Q: The target is the RteC protein from Flavobacteriaceae: MNEEKLFKYISFLKAEFARHSYDEYIDEDEINQLNIEIRRFKKYVIDSTIISDAFKQEIYKVDFNLEETRHNRSKPSIFFWLFGGDYGKRYAEQENRKNRFQKLSNDLENLEFRLKAM

The starting nanobody, numbered sequentially along its chain, is: QVQLQESGGGLVQAGGSLRLSCAASGTIIRNYNMGWYRQAPGKQREWVAGILADGSTDYADFVKGRFTISRDNAKNTVFLQMNSLKPEDTAVYYCNRRLSLFGSSKGPWGKGTQVTVSS

Computed backbone of the complex, before any changes:
Amino acid sequence: MNEEKLFKYISFLKAEFARHSYDEYIDEDEINQLNIEIRRFKKYVIDSTIISDAFKQEIYKVDFNLEETRHNRSKPSIFFWLFGGDYGKRYAEQENRKNRFQKLSNDLENLEFRLKAM
Amino acid sequence: QVQLQESGGGLVQAGGSLRLSCAASGTIIRNYNMGWYRQAPGKQREWVAGILADGSTDYADFVKGRFTISRDNAKNTVFLQMNSLKPEDTAVYYCNRRLSLFGSSKGPWGKGTQVTVSS
């Protein structure tokens, strides 16, 4: 059943985002692979003739953008001010990546709740 | 760093059963999407079964109803119970992190565990 496949795909991505939110270091190659899986998921949803338009509209509300996890867009951390330089910037980048993945995992959990309530 | 050790393979007659184990070290396995894969001589490695971090399971069509994947968090181990074995199940079996819902995972791979099913 394609709806079962949809929920398995959401669960897969949720677990991947959750795992990255707990890891102390983040593998750039794994982020790149995750972007590939996100693109595959989006194409699967767009191309599906079985997923209802109502479900698709709820899925489209989720922002899967991972560019924040690649780029230094973090605010200066207290570590940056206390220890300066490259160490503080690296720590802030790690925390920003962890926080983004935590939000994405939460967004997918909320999506699952909304879809099941429909 | 995660290290995975496959075991439990062997020689079994058609219709028999085996239970494979994948013991993990270096991390807590329950946080990962995990899969079993197999490779017969001269064939590409193929996905067999998966277990997601939330405990849900999925199977390739050619093993559905015969194989069961499970996880024991206390032992940090993933299992594959293989029942009603057929000669075409003969292969080296591997466990790995599941990196694609649709495609096979890519290495590094362990040595695996040999399963041989005789007629």
């Amino acid at each position: 059943m394609n709806e079962e496949k949809l929920f398995k795909y959401i669960s897969f991505l949720k677990a991947e985002f959750a795992r990255h939110s707990y890891d102390e270091y983040i593998d750039e190659d794994e982020i790149n692979q995750l972007n590939i899986e996100i693109r595959r998921f989006k194409k699967y949803v767009i191309d599906s003739t079985i997923i209802s338009d109502a479900f698709k509209q709820e899925i489209y509300k989720v922002d899967f953008n991972l560019e924040e996890t690649r780029h230094n867009r973090s605010k200066p951390s207290i570590f940056f001010w206390l220890f300066g330089g490259d160490y503080g910037k690296r720590y802030a980048e790690q925390e920003n990546r962890k926080n983004r993945f935590q939000k994405l995992s939460n967004d997918l959990e909320n999506l699952e709740f909304r879809l099941k309530a429909m | 760093q995660v290290q995975l050790q496959e075991s439990g393979g062997g020689l079994v007659q058609a219709g028999g059963s085996l239970r494979l184990s994948c013991a993990a070290s270096g991390t807590i396995i329950r946080n990962y999407n995990m899969g079993w894969y197999r490779q017969a001589p001269g064939k590409q490695r193929e996905w067999v079964a998966g277990i997601l971090a939330d405990g849900s399971t999925d199977y390739a069509d050619f093993v559905k109803g015969r194989f069961t994947i499970s996880r024991d968090n206390a032992k940090n181990t993933v299992f594959l119970q293989m029942n009603s074995l057929k000669p075409e199940d003969t292969a080296v079996y591997y466990c790995n992190r599941r990196l694609s819902l649709f495609g096979s995972s890519k290495g590094p791979w362990g040595k695996g565990t040999q399963v041989t099913v005789s007629s």

A: All structures and outcomes here are computed rather than measured, with each effect judged from a predicted interface.

Q: Which way does Tyr32→Gln + Phe102→Trp shift the binder's affinity?

A: Sharply upward, by prediction, making this variant the parent. Gln32 still rests against target Arg19. Trp102 keeps phenylalanine's contacts with target Lys5 and Tyr9 and also reaches Arg40 and Tyr44. The broader ring plausibly helps, though this variant cannot separate the two mutations.

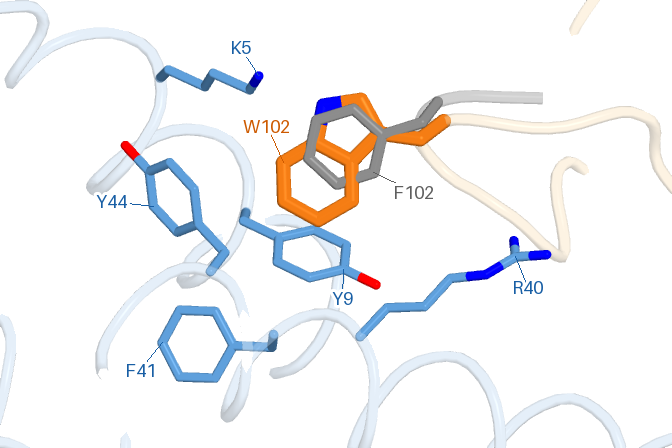
Phe102→Trp, with the old side chain gray, the new one orange, and target Lys5, Tyr9, Arg40 and Tyr44 blue. Only one of the repeated predictions is pictured each time, with dashes for its possible hydrogen bonds; the text counts only contacts that most of the models share.

Q: How does Leu101→Phe alter recognition of the target?

A: Predicted recognition improves, and the mutation is kept. Leucine touches target Lys8, Tyr9 and Phe12; phenylalanine adds Lys5. A flat ring probably suits these aromatics and the lysines' hydrocarbon stems. Binder Trp102 also gains a hydrogen bond to target Tyr9.

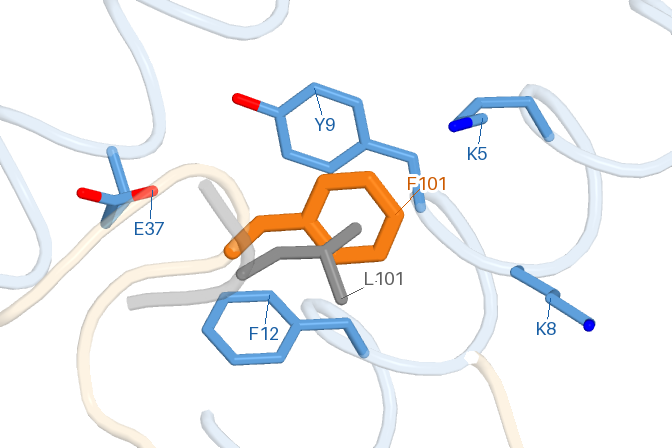
Leu101→Phe beside target Lys5, Lys8, Tyr9 and Phe12.

Q: Is the Ser104→Asp variant predicted to bind more strongly?

A: No, it appears comparable, so the parent stays. Serine has no stable partner, while aspartate forms a salt bridge with target Arg40 but sits near Glu37. Attraction and repulsion may cancel.

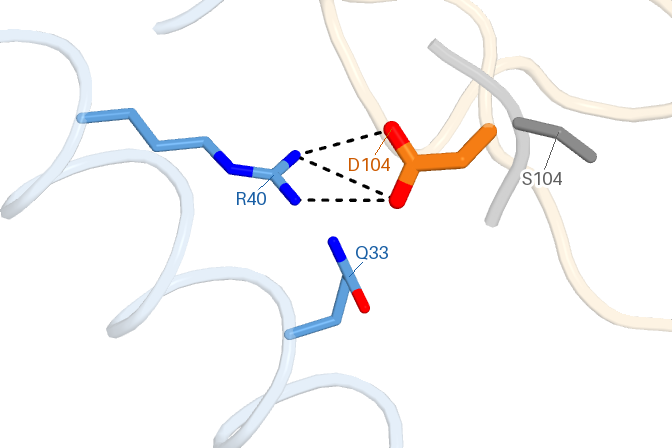
Ser104→Asp with target Gln33 and Arg40.

Q: Claim: Ala53→Asn makes a better binder than the parent. Agree or disagree?

A: Disagree; predicted binding is worse. Alanine grazes target Ala15, whereas asparagine hydrogen-bonds to its backbone. Binder Asn33, however, loses its hold on target Phe12, suggesting that the larger side chain displaces its neighbours.

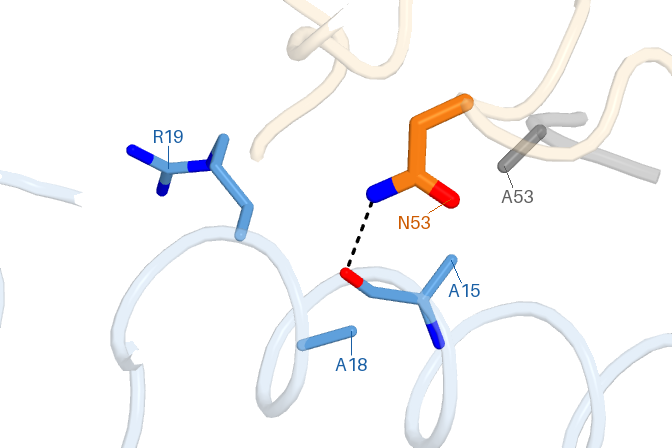
Ala53→Asn with target Ala15, Ala18 and Arg19.

Q: Where does Gln32→Tyr + Arg98→Met + Ser104→Asp + Lys106→Leu move affinity?

A: Upward, in the prediction, and all four carry forward. Tyr32 and Met98 maintain contact with target Arg19 and Phe12, respectively. Two previously idle positions engage: Leu106 lies against target Gln33, while Asp104 bonds with target Gln33 and Arg40. Since aspartate alone changes little, the gain probably needs its companions.

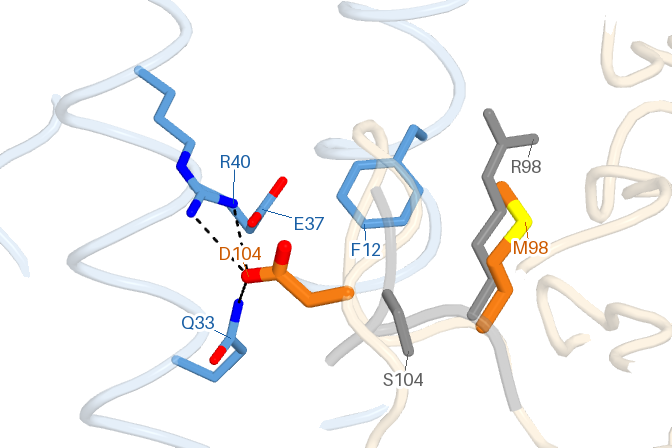
Arg98→Met and Ser104→Asp with target Phe12, Gln33, Glu37 and Arg40.

Q: What does Ser56→Phe + Ser100→His + Trp102→Glu + Leu106→Tyr do to recognition?

A: Predicted recognition worsens greatly. Glu102 trades tryptophan's broad packing for a salt bridge to target Lys5. That loss may outweigh the new contacts of Phe56 with target Ser11 and His100 with target Gln33.

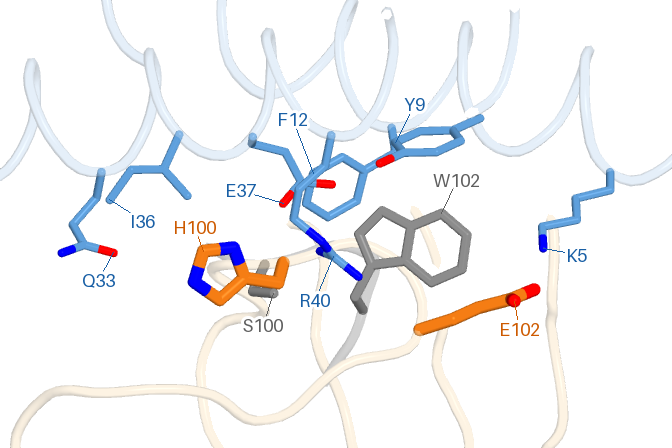
Ser100→His and Trp102→Glu with target Lys5, Tyr9, Gln33 and Glu37.

Q: Should Tyr32→Arg + Asp54→Ser + Phe101→His + Asp104→Gly bind more strongly?

A: No, it is predicted to bind far more weakly. No reliable pose emerges, so its contacts are unknown. The mutations replace the parent's partners for target Arg19, Ser11, Phe12 and Arg40 together, leaving the cause unresolved.

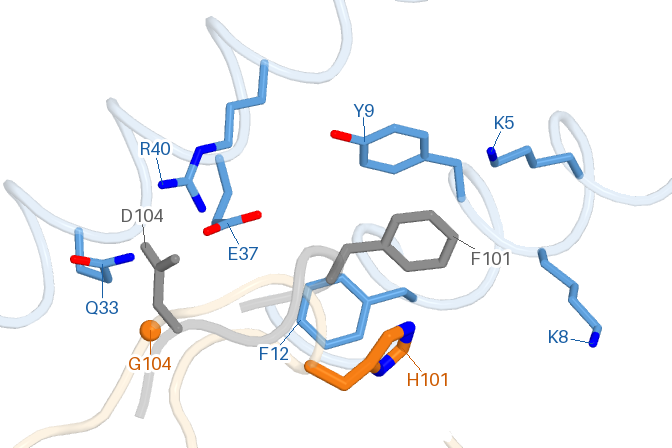
Phe101→His and Asp104→Gly with target Tyr9, Phe12, Gln33 and Arg40.

Q: Claim: Asn33→Phe + Ser100→Tyr improves on the parent. Agree or disagree?

A: Disagree; predicted binding is far worse, and the binder's placement is uncertain. The original small polar residues hydrogen-bond to the target's Phe12 backbone and Glu37. Bulky rings may not fit those sites.

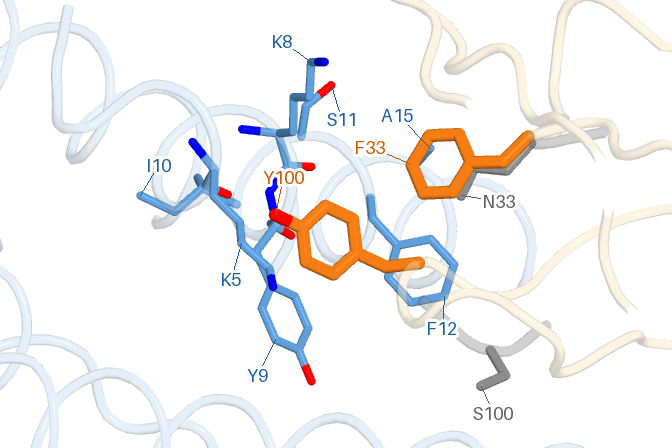
Ser100→Tyr and Asn33→Phe laid onto the parent's pose, with target Tyr9, Ser11, Phe12 and Ala15.

Q: In which direction does Tyr32→Arg + Phe101→Pro + Trp102→Phe + Asp104→Ser take affinity?

A: Steeply downward, as modelled. Pro101 loses target Lys5 and Lys8 and, lacking an amide hydrogen, the backbone bond to Glu37. Phe102 falls short of target Arg40 and Tyr44, and Ser104 gives up the salt bridge. Arg32 pairs with target Glu30 but approaches the positive Arg19. Several losses probably contribute.

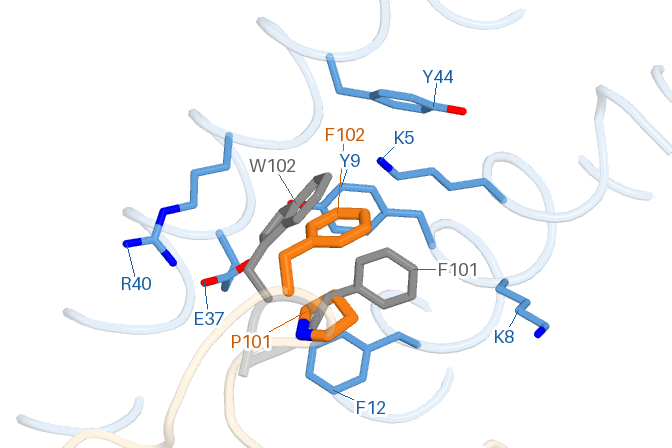
Phe101→Pro and Trp102→Phe with target Tyr9, Phe12, Glu37 and Tyr44.

Q: How does recognition respond to Asn31→Gly + Ser56→Lys + Ser100→Tyr + Asp104→Ser?

A: It is predicted to worsen severely. Gly31 remains peripheral, and Lys56 gains a hydrogen bond to target Ser11. However, Tyr100 switches from target Glu37 to Gln33, and both Ser104 and Trp102 lose target Arg40, which may loosen the binder's CDR3 loop.

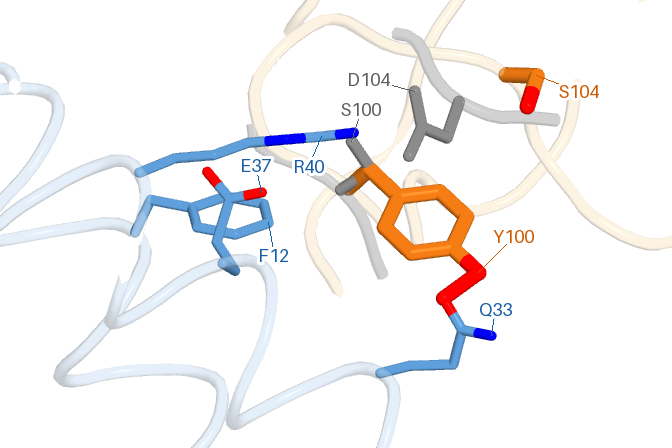
Ser100→Tyr and Asp104→Ser with target Gln33, Glu37 and Arg40.

Q: Is stronger binding expected from Tyr32→Arg + Asn33→Tyr + Met98→Arg + Trp102→Phe?

A: No, much weaker binding is expected. In the parent, Asn33 and Met98 both touch target Phe12, so changing them while shrinking Trp102 may disturb the fit. Without a dependable pose, that remains conjecture.

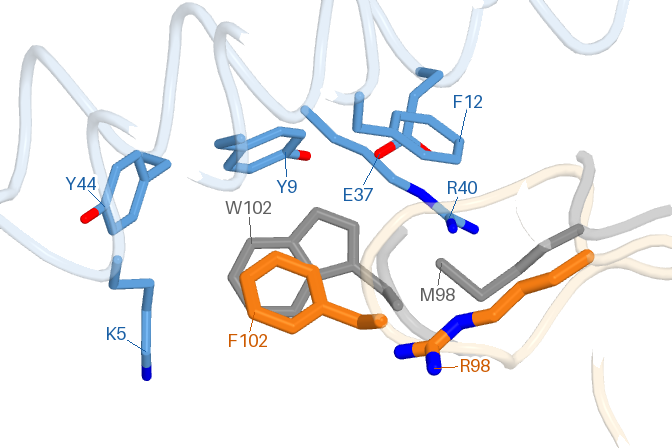
Trp102→Phe and Met98→Arg with target Tyr9, Phe12, Arg40 and Tyr44.

Q: Claim: Leu52→Ile + Leu99→Arg + Ser100→Arg + Asp104→Tyr beats the parent. Agree?

A: Disagree; computed binding is worse. Ile52 adds contact with target Ser11, and the arginines form salt bridges to target Glu30 and Glu37. But target Arg40 now faces the binder's positive Arg100 and loses both its aspartate partner and Trp102, which may cost more than the bridges provide.

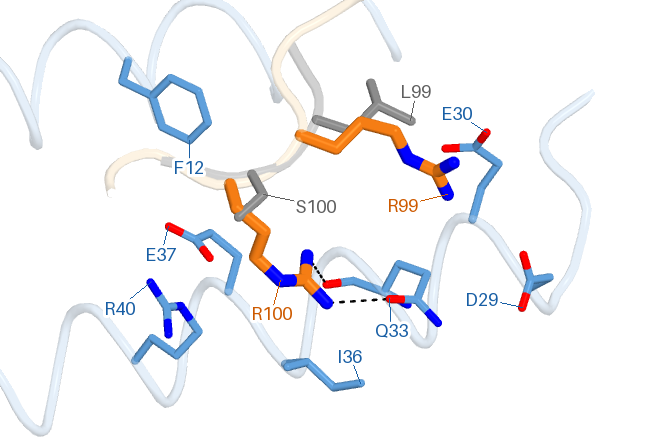
Ser100→Arg and Leu99→Arg with target Glu30, Gln33, Glu37 and Arg40.

Q: Which way does Phe101→Leu shift affinity?

A: Far downward, by prediction. Leucine retains target Tyr9 and Phe12 but loses Lys5, Lys8 and the backbone bond to Glu37. Binder Met98 and Ser100 also lose interactions, suggesting that the ring helps seat the surrounding loop.

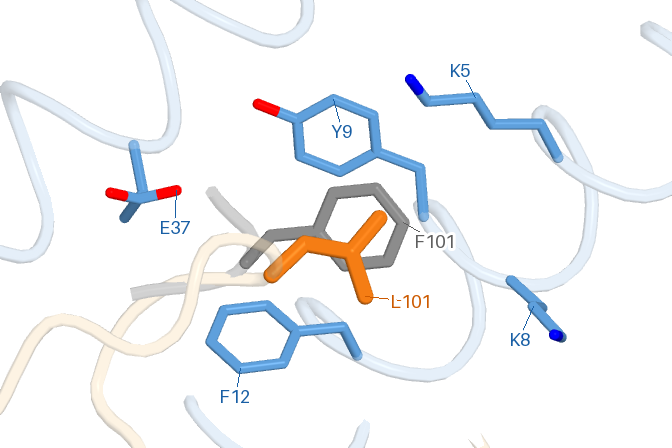
Phe101→Leu beside target Lys5, Lys8, Tyr9 and Phe12.

Q: How does Tyr32→Phe + Ser56→Tyr + Met98→Leu + Phe101→Gly affect recognition?

A: Predicted recognition is much poorer, with no trustworthy pose. Glycine removes the ring lying against target Tyr9 and Phe12 and adds flexibility. That is a plausible cause, though the other mutations may contribute.

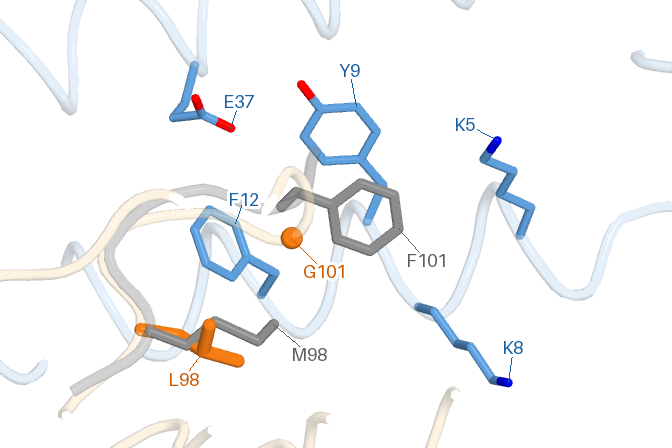
Phe101→Gly and Met98→Leu laid onto the parent's pose, with target Lys8, Tyr9 and Phe12.

Q: Does Leu52→Val + Phe101→Pro + Trp102→Asn + Asp104→Ile strengthen predicted binding?

A: No, it appears far weaker, and the new contacts cannot be assigned. Both rings that meet target Tyr9 disappear, along with the charge paired with target Arg40, probably leaving little to anchor the loop.

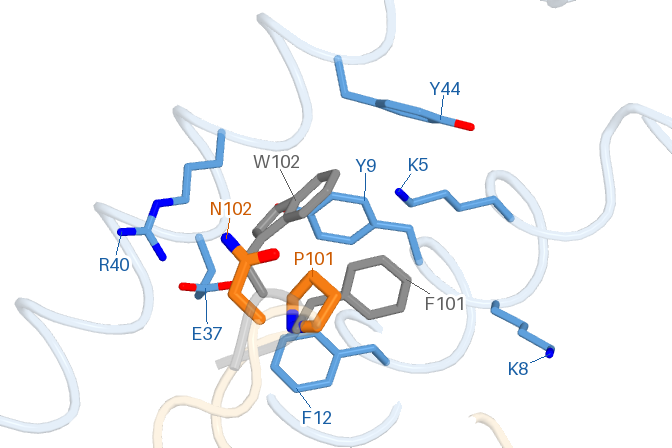
Phe101→Pro and Trp102→Asn laid onto the parent's pose, with target Tyr9, Phe12, Arg40 and Tyr44.

Q: Claim: Asn33→Tyr alone gives a better binder. Agree or disagree?

A: Disagree; it is predicted to be far worse. Tyrosine keeps asparagine's contacts with target Phe12 and adds Ala15 and the Ser11 backbone. Yet binder Met98, Leu99 and Trp102 lose target Phe12, Glu30 and Arg40, respectively. Accommodating the ring may shift CDR3.

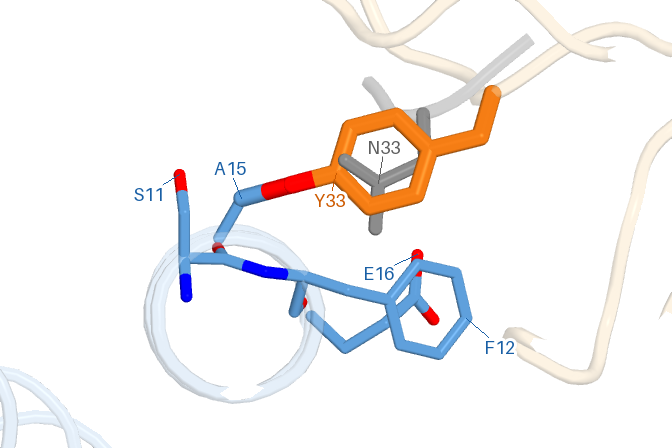
Asn33→Tyr with target Ser11, Phe12, Ala15 and Glu16.

Q: Where does Asp58→Met + Leu99→Ile + Phe101→Arg + Asp104→Asn move affinity?

A: Sharply downward, in the prediction, and how the variant sits on the target is unclear. In the parent's arrangement, Arg101 would put positive charge beside target Lys5 and Lys8, while the neutral Asn104 could not form a salt bridge with target Arg40. Either may contribute, but no single mutation can be blamed.

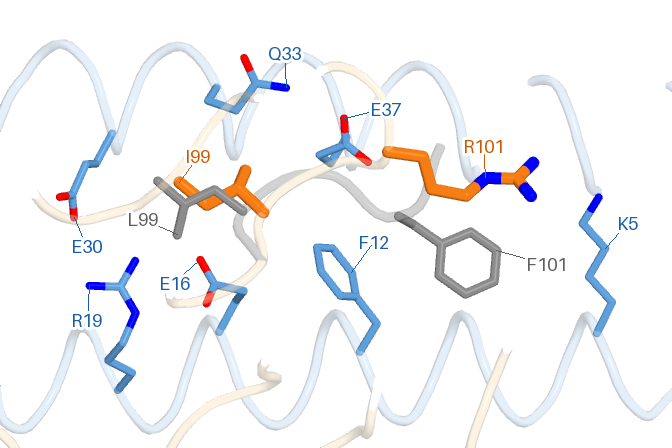
Phe101→Arg and Leu99→Ile laid onto the parent's pose, with target Lys5, Phe12, Glu30 and Glu37.

Q: How does Trp102→Tyr alter recognition?

A: Predicted recognition worsens. Tyrosine still lies against target Tyr9 and Arg40 but loses Lys5, Tyr44 and the hydrogen bond to Tyr9. A single ring seems too small to span this patch.

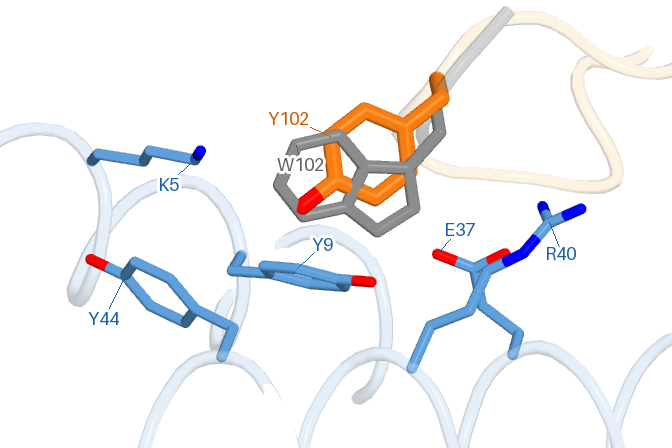
Trp102→Tyr with target Lys5, Tyr9, Arg40 and Tyr44.

Q: Which design comes out best overall?

A: The one carrying Arg98→Met + Leu101→Phe + Phe102→Trp + Ser104→Asp + Lys106→Leu, all in CDR3, with position 32 back at its original tyrosine. It is predicted to bind far better than the starting nanobody, and its interface is modelled with confidence.

Its sequence is: QVQLQESGGGLVQAGGSLRLSCAASGTIIRNYNMGWYRQAPGKQREWVAGILADGSTDYADFVKGRFTISRDNAKNTVFLQMNSLKPEDTAVYYCNRMLSFWGDSLGPWGKGTQVTVSS

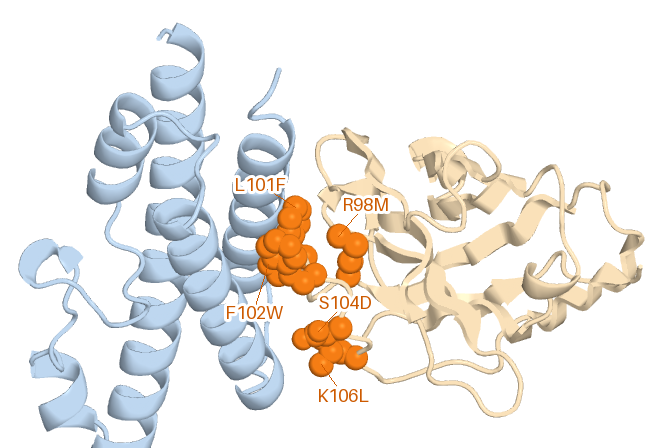
The final complex, with the target pale blue, the binder pale orange, and the side chains that differ from the start as orange spheres.

Q: What does this target want from a binder?

A: The predictions favor two adjacent aromatic residues in CDR3 lying against the target's helices. Phenylalanine at 101 covers target Lys5, Lys8, Tyr9 and Phe12 while its backbone bonds to Glu37. Tryptophan at 102 stretches from target Lys5 and Tyr9 to Arg40 and Tyr44. Even the conservative substitutes, leucine at 101 and tyrosine at 102, weaken predicted binding on their own.

Around that pair, the predictions favor compact residues: Asn33 against target Phe12, Ala53 beside target Ala15 and, less certainly, Ser100 bonded to target Glu37. They also favor nonpolar Met98 on target Phe12, Leu106 on target Gln33, acidic Asp104 by target Arg40 and Tyr32 on target Arg19, though these are supported only as a group.

The predictions argue against shrinking either aromatic, replacing it with a charged residue, or adding bulk at binder positions 33, 53 and probably 100. A new hydrogen bond or salt bridge seems a poor trade when it disturbs the packing on target Tyr9, Phe12 or Arg40.